Side-chain swaps in a minibinder against acyl carrier protein

The target is acyl carrier protein from Paenibacillus.

Target sequence: MSEQLKSQLHTLVGEIIEVDDFASDAHLSEELSIDSMMLIEIVARIEQRYQVKVAEELLPQMTSVDAIYSVVSGLLSGESEAAAGASE

Starting minibinder: NPDDEIIEKFLKLILILIEKSSSEADKELLEGIYNLFLQLDEEDRRRFFKAFEEFYNEMEKGKKFSRKQIQKEYERFYKVAKRMAEANQ

This is the structural model for those sequences.
């Protein structure tokens, strides 16, 4: 699961920034020159593909594929816990 | 209504850029961007506007953009708006 998710995110990010070969810990803005536009596209695809909502407070943390993986993993885990907590 | 304010502010920025542009291709891109922006949901409009406003502010701060670079930026915003609008279908 975790290796598949990270690989999916790496591919998704690479498609948007049009770079195929980059390290998962590479800083997207400082090393790969992404801007706010690319970030909102990345977020939109993540929300669509994984059916999660990425709060605005999380966007500054999404600085690399590794960081994005951590954010998305947390959202998927939290969504599961929130659903279980809402059961009556 | 915050969404109405964002739409009004975005239209204002688009009209300013169209007025300043000497290129019909750029004007068509900007018009297309606006039309696609209207198709976004409220959350996507807010995020798109924030990114577009940051680009506009960089131009206003005197960061030098060549005409070719500006056209490339419009093409990128158009591509993003189109993809976001398609995700709502």
């Amino acid at each position: 699961m975790s290796e598949q998710l990270k690989s999916q995110l790496h591919t998704l990010v690479g498609e948007i920034i049009e770079v195929d070969d980059f390290a998962s810990d590479a800083h997207l803005s400082e090393e790969l020159s992404i801007d706010s536009m690319m970030l909102i596209e990345i977020v939109a695809r993540i929300e669509q593909r994984y059916q999660v909502k990425v709060a605005e407070e999380l966007l500054p943390q999404m600085t690399s594929v590794d960081a994005i993986y951590s954010v998305v993993s947390g959202l998927l885990s939290g969504e599961s816990e929130a659903a279980a907590g809402a059961s009556e | 209504n915050p969404d109405d304010e964002i739409i009004e502010k975005f239209l204002k920025l688009i009209l300013i850029l169209i007025e300043k542009s000497s290129s019909e291709a750029d004007k068509e891109l900007l018009e297309g961007i606006y039309n696609l922006f209207l198709q976004l949901d409220e959350e996507d409009r807010r995020r798109f506007f924030k990114a577009f406003e940051e680009f506009y502010n960089e131009m206003e701060k005197g960061k030098k953009f060549s005409r070719k670079q500006i056209q490339k930026e419009y093409e990128r915003f158009y591509k993003v708006a189109k993809r976001m609008a398609e995700a709502n279908q």

All structures and changes in binding described here are computed predictions rather than laboratory measurements.

Round 1 makes two swaps in the binder, R47M and R83L, and the variant is predicted to bind more strongly than the starting design. R47, on helix 3, forms salt bridges with target E47 and E56 and a hydrogen bond to the backbone of target V54; methionine instead lies against target I40, E56 and L59. On helix 4, leucine at 83 gives up a salt bridge with target E41 but still touches target R45, now without bringing a positive charge beside it. Elsewhere, binder D41 pairs with target K53. Nonpolar packing and reduced repulsion may outweigh the lost bridges, though neither swap is tested alone. This variant becomes the template, the best design so far, on which new swaps are made.

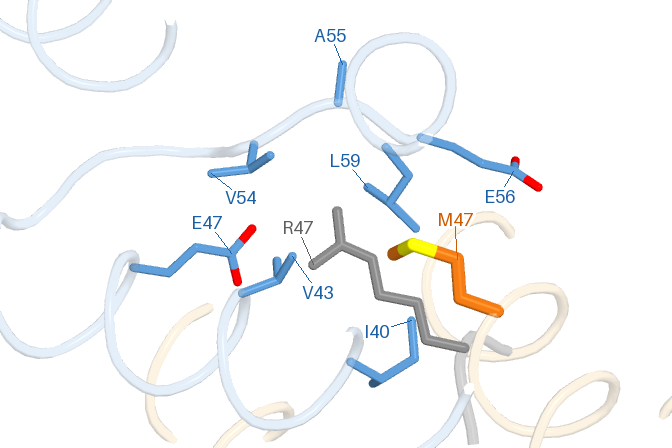
R47M near target I40, E47, E56 and L59, with the old side chain gray, the new one orange and target residues blue. Only one of the repeated predictions is pictured each time, with dashes for its possible hydrogen bonds; the text goes by what most predictions agree on, which may be fewer bonds.

Here is the prediction for M47F with E54K in round 2: binding is sharply down. In the template, M47 rests on target I40, E56 and L59, and E54, also on helix 3, hydrogen-bonds to target S36. The variant cannot be placed reliably on the target, so there are no new contacts to interpret. The template stays.

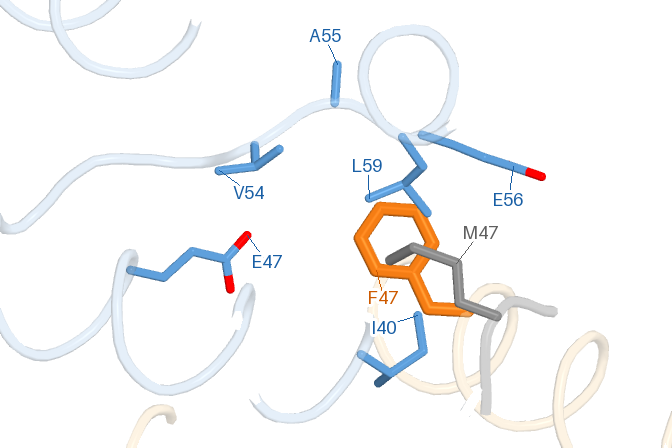
M47F among target I40, E56 and L59.

Round 3 combines E54W and R76H, which weaken predicted affinity. Tryptophan trades the hydrogen bond to target S36 for contact with target D35. On helix 4, histidine loses the arginine's salt bridge with D35, stays against target M37 and hydrogen-bonds to target E41. The target's D35 and S36 may prefer polar partners to a large ring. Both swaps are dropped.

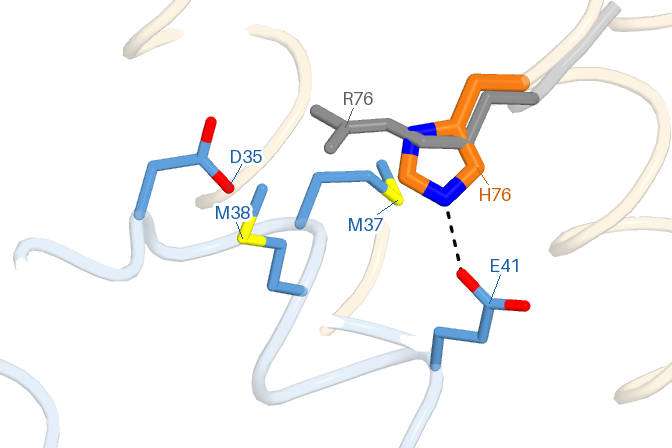
R76H with target D35, M37, M38 and E41.

Given M84L and A87P in round 4, the model expects improved binding. Binder position 84, late in helix 4, shifts its contact from target I40 to A44, whose small methyl group may suit a compact leucine. In the following loop, position 87 leaves target E47 and only grazes target Q48. These contacts do not clearly explain the gain. Both swaps join the template.

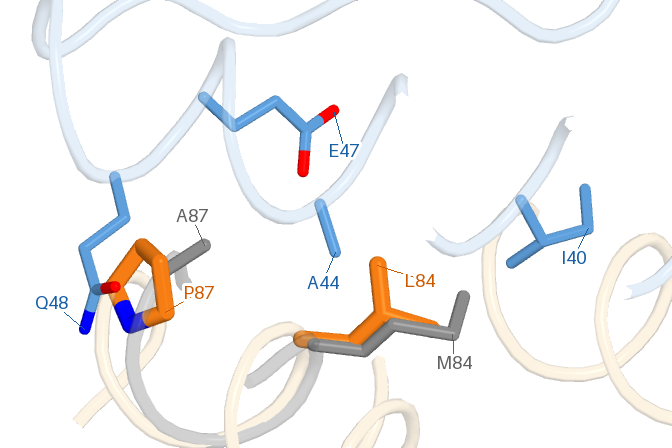
M84L and A87P near target I40, A44, E47 and Q48.

In round 5, I18M, A25K, Y78L and E86K seem to diminish modelled affinity greatly, leaving no dependable bound arrangement. The first three positions, on helices 1, 2 and 4, have no consistent contact with the target, while loop residue E86 hydrogen-bonds to target Q48. Losing that bond or disturbing the binder's own fold could be responsible. None is kept.

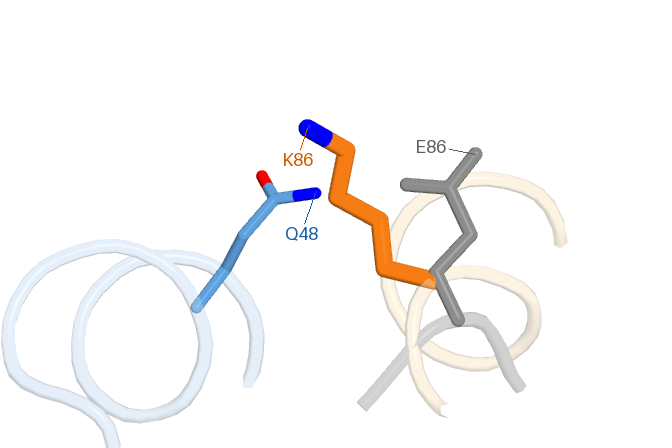
E86K beside target Q48, overlaid on the template's pose.

Introduced in round 6, F48H and F77A are a predicted improvement for binding. Both phenylalanines, on helices 3 and 4, press on target M37. Histidine keeps that contact, alanine nearly gives it up, and binder F52 now reaches M37. Removing bulk may let the two helices fit more closely around the target's methionine. The pair is carried forward.

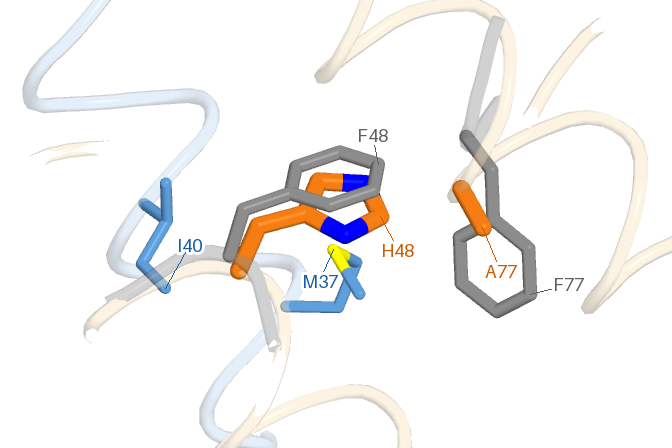
F48H and F77A with target M37 and I40.

Round 7 brings K72R, E73D, L83A and L84H, all on helix 4, and the variant is predicted to bind far less strongly than the template. Beforehand, K72 skims target E18, E73 sits near the like-charged target D35, and both leucines cover target A44. The variant has no trustworthy placement, so lost nonpolar cover is only a possible cause. All four are discarded.

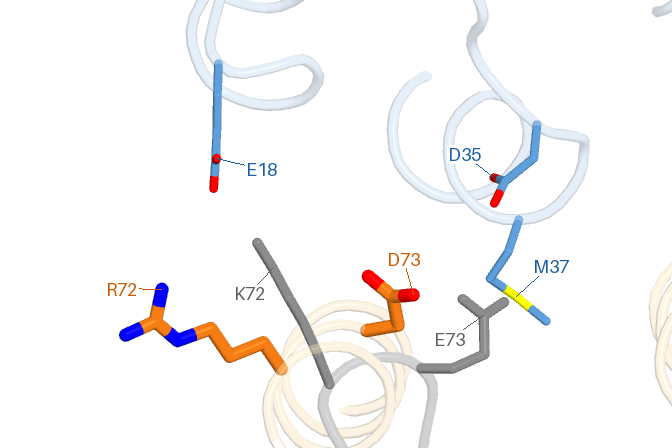
K72R and E73D near target E18, D35 and M37, overlaid on the template's pose.

The call for L83D alone in round 8 is that computed binding is far down. Leucine lies against target A44 and R45. Aspartate might look like a partner for that arginine, yet no convincing complex emerges. The site probably rewards packing against the alanine and the arginine's hydrocarbon stem, which a short, charged side chain supplies poorly. L83 stays.

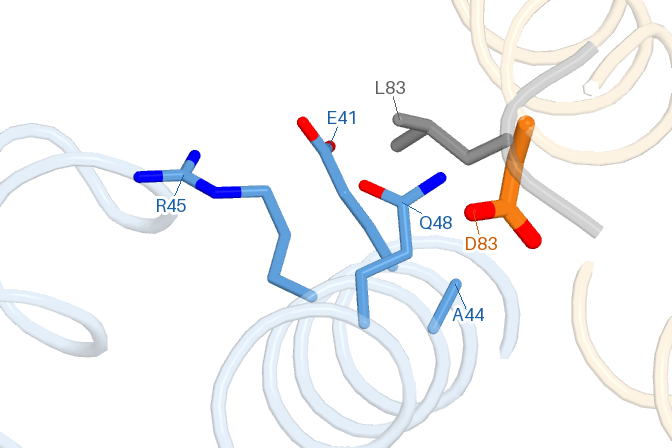
L83D near target E41, A44, R45 and Q48, overlaid on the template's pose.

Round 9 pairs F52W with E73D, which greatly weaken predicted affinity. F52, on helix 3, touches target M37, where tryptophan may be too large, and aspartate at 73 retains the negative charge that lies near target D35. With the variant's position uncertain, neither explanation can be checked. The template is unchanged.

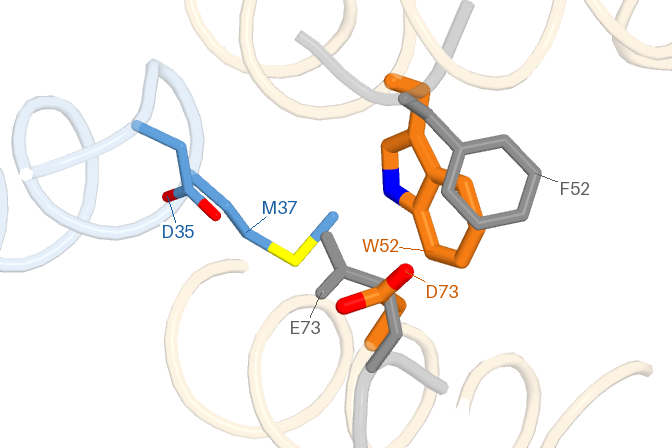
F52W and E73D with target D35 and M37.

Given L83Y and E86G in round 10, the model expects much diminished binding and settles on no clear complex. Tyrosine may fit poorly where leucine meets target A44 and R45. E86 by now only brushes target Q48, but glycine could loosen the binder's end. Neither swap is retained.

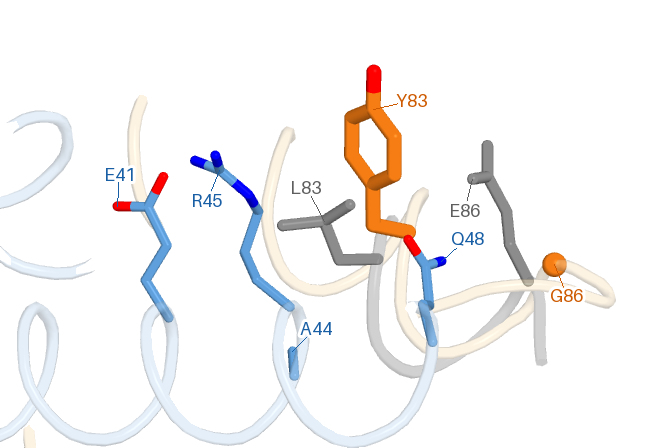
L83Y and E86G near target A44, R45 and Q48, overlaid on the template's pose.

In round 11, M47F and H48Y appear to diminish computed affinity. Phenylalanine keeps the methionine's contacts with target E56 and L59 but misses I40, while tyrosine touches target M37 as histidine does. Binder L84 picks up target I40, and binder E54 gains a hydrogen bond to the backbone of target S36, without making up the difference. The bulkier rings may fit less well, and both are set aside.

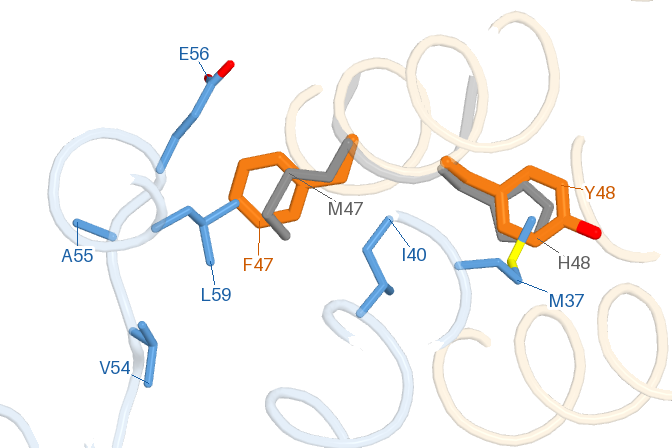
M47F and H48Y among target M37, I40, E56 and L59.

Introduced in round 12, R46I and K79L are a large setback for predicted binding. In the template, R46 on helix 3 forms a salt bridge with target E56, and K79 on helix 4 forms one with target E41. Nonpolar replacements cannot pair with these acids, which may be why the variant lacks a reliable placement. Both basic residues stay.

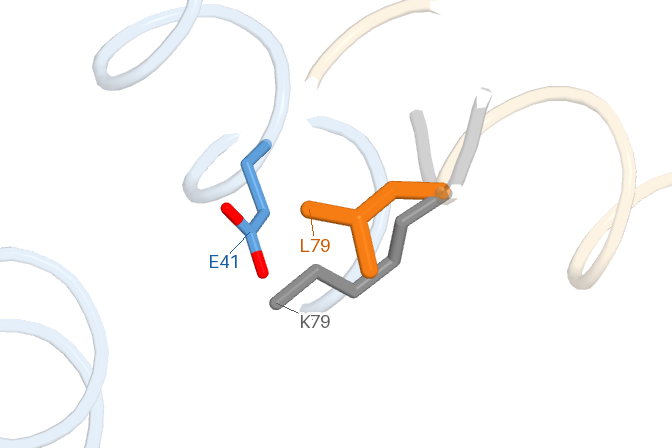
K79L beside target E41, overlaid on the template's pose.

In round 13, the N35E and M47L variant is modelled as binding far more weakly, with no well-defined complex. Binder N35, on helix 2, makes no lasting target contact. Branched leucine may not follow the surface of target I40, E56 and L59 as flexible methionine does, although adding an acid against an acidic target could also matter. Neither is adopted.

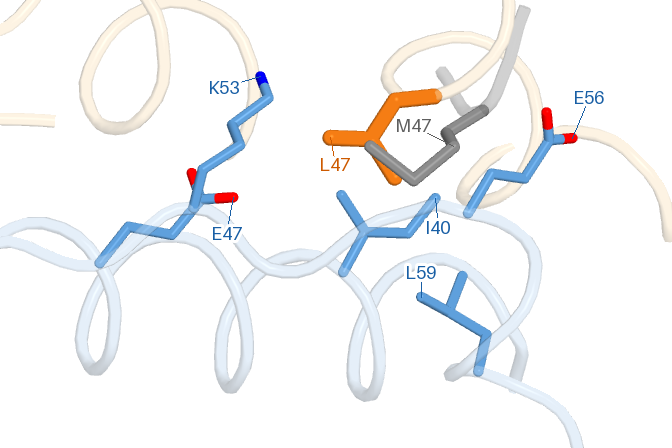
M47L near target I40, E56 and L59, overlaid on the template's pose.

Here is the forecast for D44E with E54L in round 14: binding is steeply down. On helix 3, D44 pairs with target K53 and E54 hydrogen-bonds to target S36. Glutamate keeps the charge at 44 but lengthens its reach, while a leucine side chain cannot hydrogen-bond. The bound geometry is too uncertain to show which matters, and the template stands.

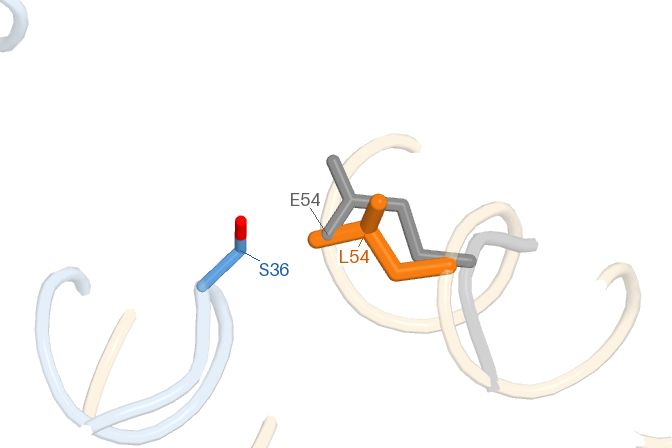
E54L beside target S36, overlaid on the template's pose.

Round 15 combines R46N, M47Y, E73H and A77I, which strongly weaken predicted affinity. Asparagine loses the salt bridge with target E56, tyrosine touches the same target residues as methionine, and histidine hardly reaches target D35. Isoleucine meets target M37 while binder F52 loses it, and binder E43 comes away from target E56. The missing bridge and renewed crowding around M37 are plausible causes. All four are dropped.

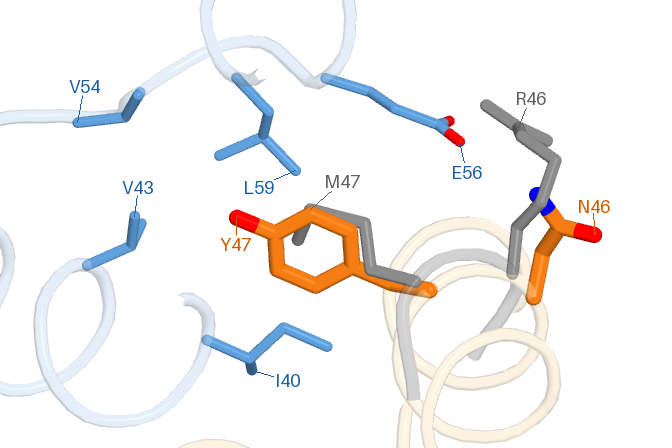
M47Y and R46N near target I40, E56 and L59.

Given E73R alone in round 16, the model expects improved binding. Glutamate at this helix 4 position holds a negative charge close to target D35, whereas arginine forms a salt bridge with it. The gain belongs to this one swap, most likely because a repulsion becomes an attraction. R73 enters the template.

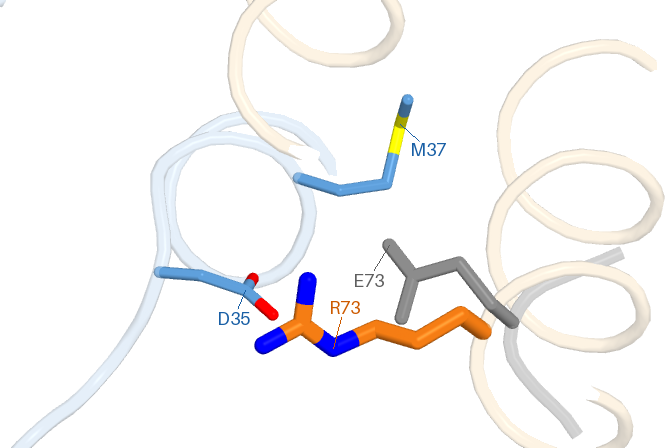
E73R with target D35 and M37.

In round 17, F52L and P87A seem to diminish modelled affinity severely. Leucine scarcely reaches target M37, though binder A77 now meets it, and alanine at 87 grazes target E47 where proline has no regular contact. Binder R46 loses its packing against target E56, and the L83 backbone loses a hydrogen bond to target Q48. These scattered losses suggest a shift in how the binder sits. Neither swap is kept.

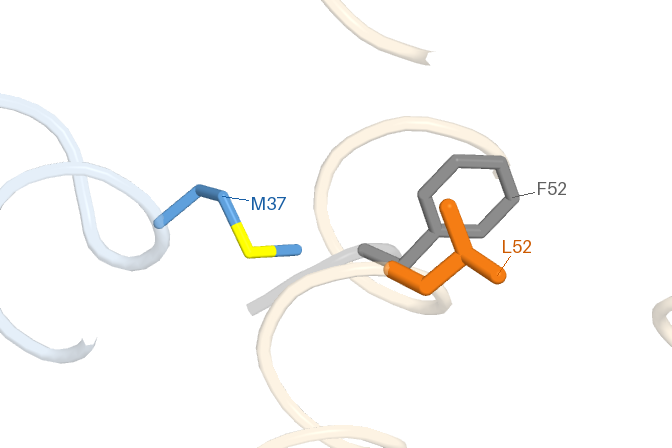
F52L beside target M37.

Introduced in round 18, D44E, R73Y, A77Q and K79N are a major setback for computed binding. Binder E44 still pairs with target K53 but lies near the like-charged target E47. The swaps at 73 and 79 remove salt bridges with target D35 and E41. Y73 and Q77 both lean on target M37, which binder F52 no longer touches. Poorer charge pairing and crowding probably contribute, and the template remains.

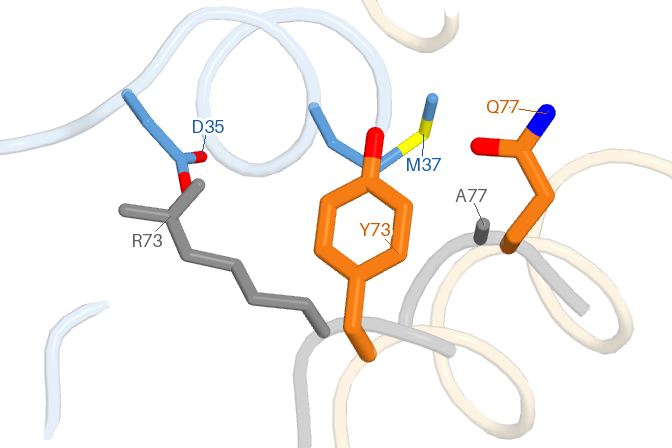
R73Y and A77Q with target D35 and M37.

In round 19, the variant with N1S, L15E, E54D and K61A is predicted to bind more strongly than the template. Aspartate at 54 keeps the hydrogen bond to target S36 and also nestles against it, so the shorter acid may fit more snugly. Binder positions 1, 15 and 61, at the N terminus and on helices 1 and 3, have no persistent target contact before or after, but may contribute indirectly. All four are kept.

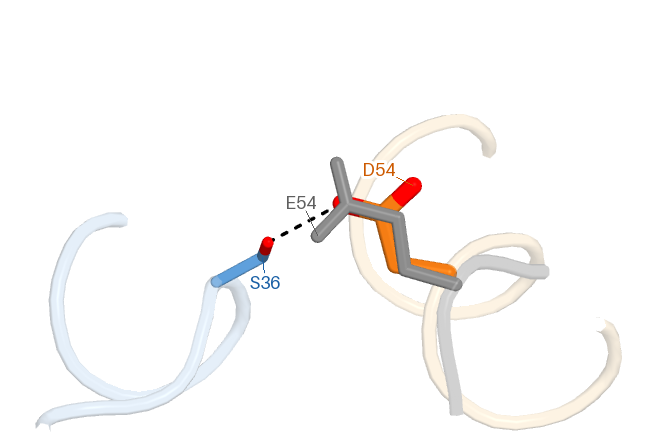
E54D beside target S36.

The round 19 design is the best overall, with a confidently modelled interface and predicted binding far better than at the start. It carries N1S, L15E, R47M, F48H, E54D, K61A, E73R, F77A, R83L, M84L and A87P.

Final sequence: SPDDEIIEKFLKLIEILIEKSSSEADKELLEGIYNLFLQLDEEDRRMHFKAFEDFYNEMEAGKKFSRKQIQKRYERAYKVAKLLAEPNQ

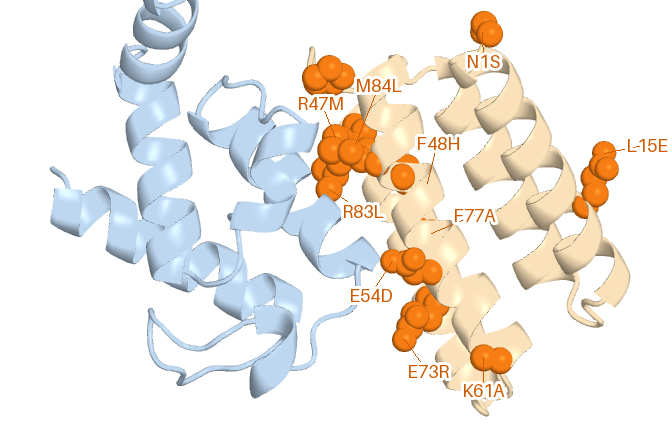
The final complex, with the target pale blue, the binder pale orange and side chains that differ from the start as orange spheres.

Against this target, the predictions favor a binder whose helices 3 and 4 offer a mostly nonpolar center edged with complementary charges. Binder H48, A51, F52 and V80 surround target M37, with a small alanine at 77 apparently leaving room. Flexible methionine is favored at 47, against target E56 and L59, and leucines at 83 and 84, over target A44.

Around that center, the predictions favor basic side chains facing the target's acids: binder R46 and K50 at E56, K72 at E18, R73 at D35, and R76 and K79 at E41. Binder acids suit positions 41 and 44, opposite target K53, and position 54, where aspartate hydrogen-bonds to target S36.

The clearest things to avoid, each shown by a single swap, are aspartate at binder position 83 and glutamate at 73. With less certainty, because the swaps come in groups, the predictions also disfavor aromatic rings or leucine at 47, replacing F52, adding bulk at 77, losing the hydrogen bond at 54, and removing the positive charge at 46 or 79.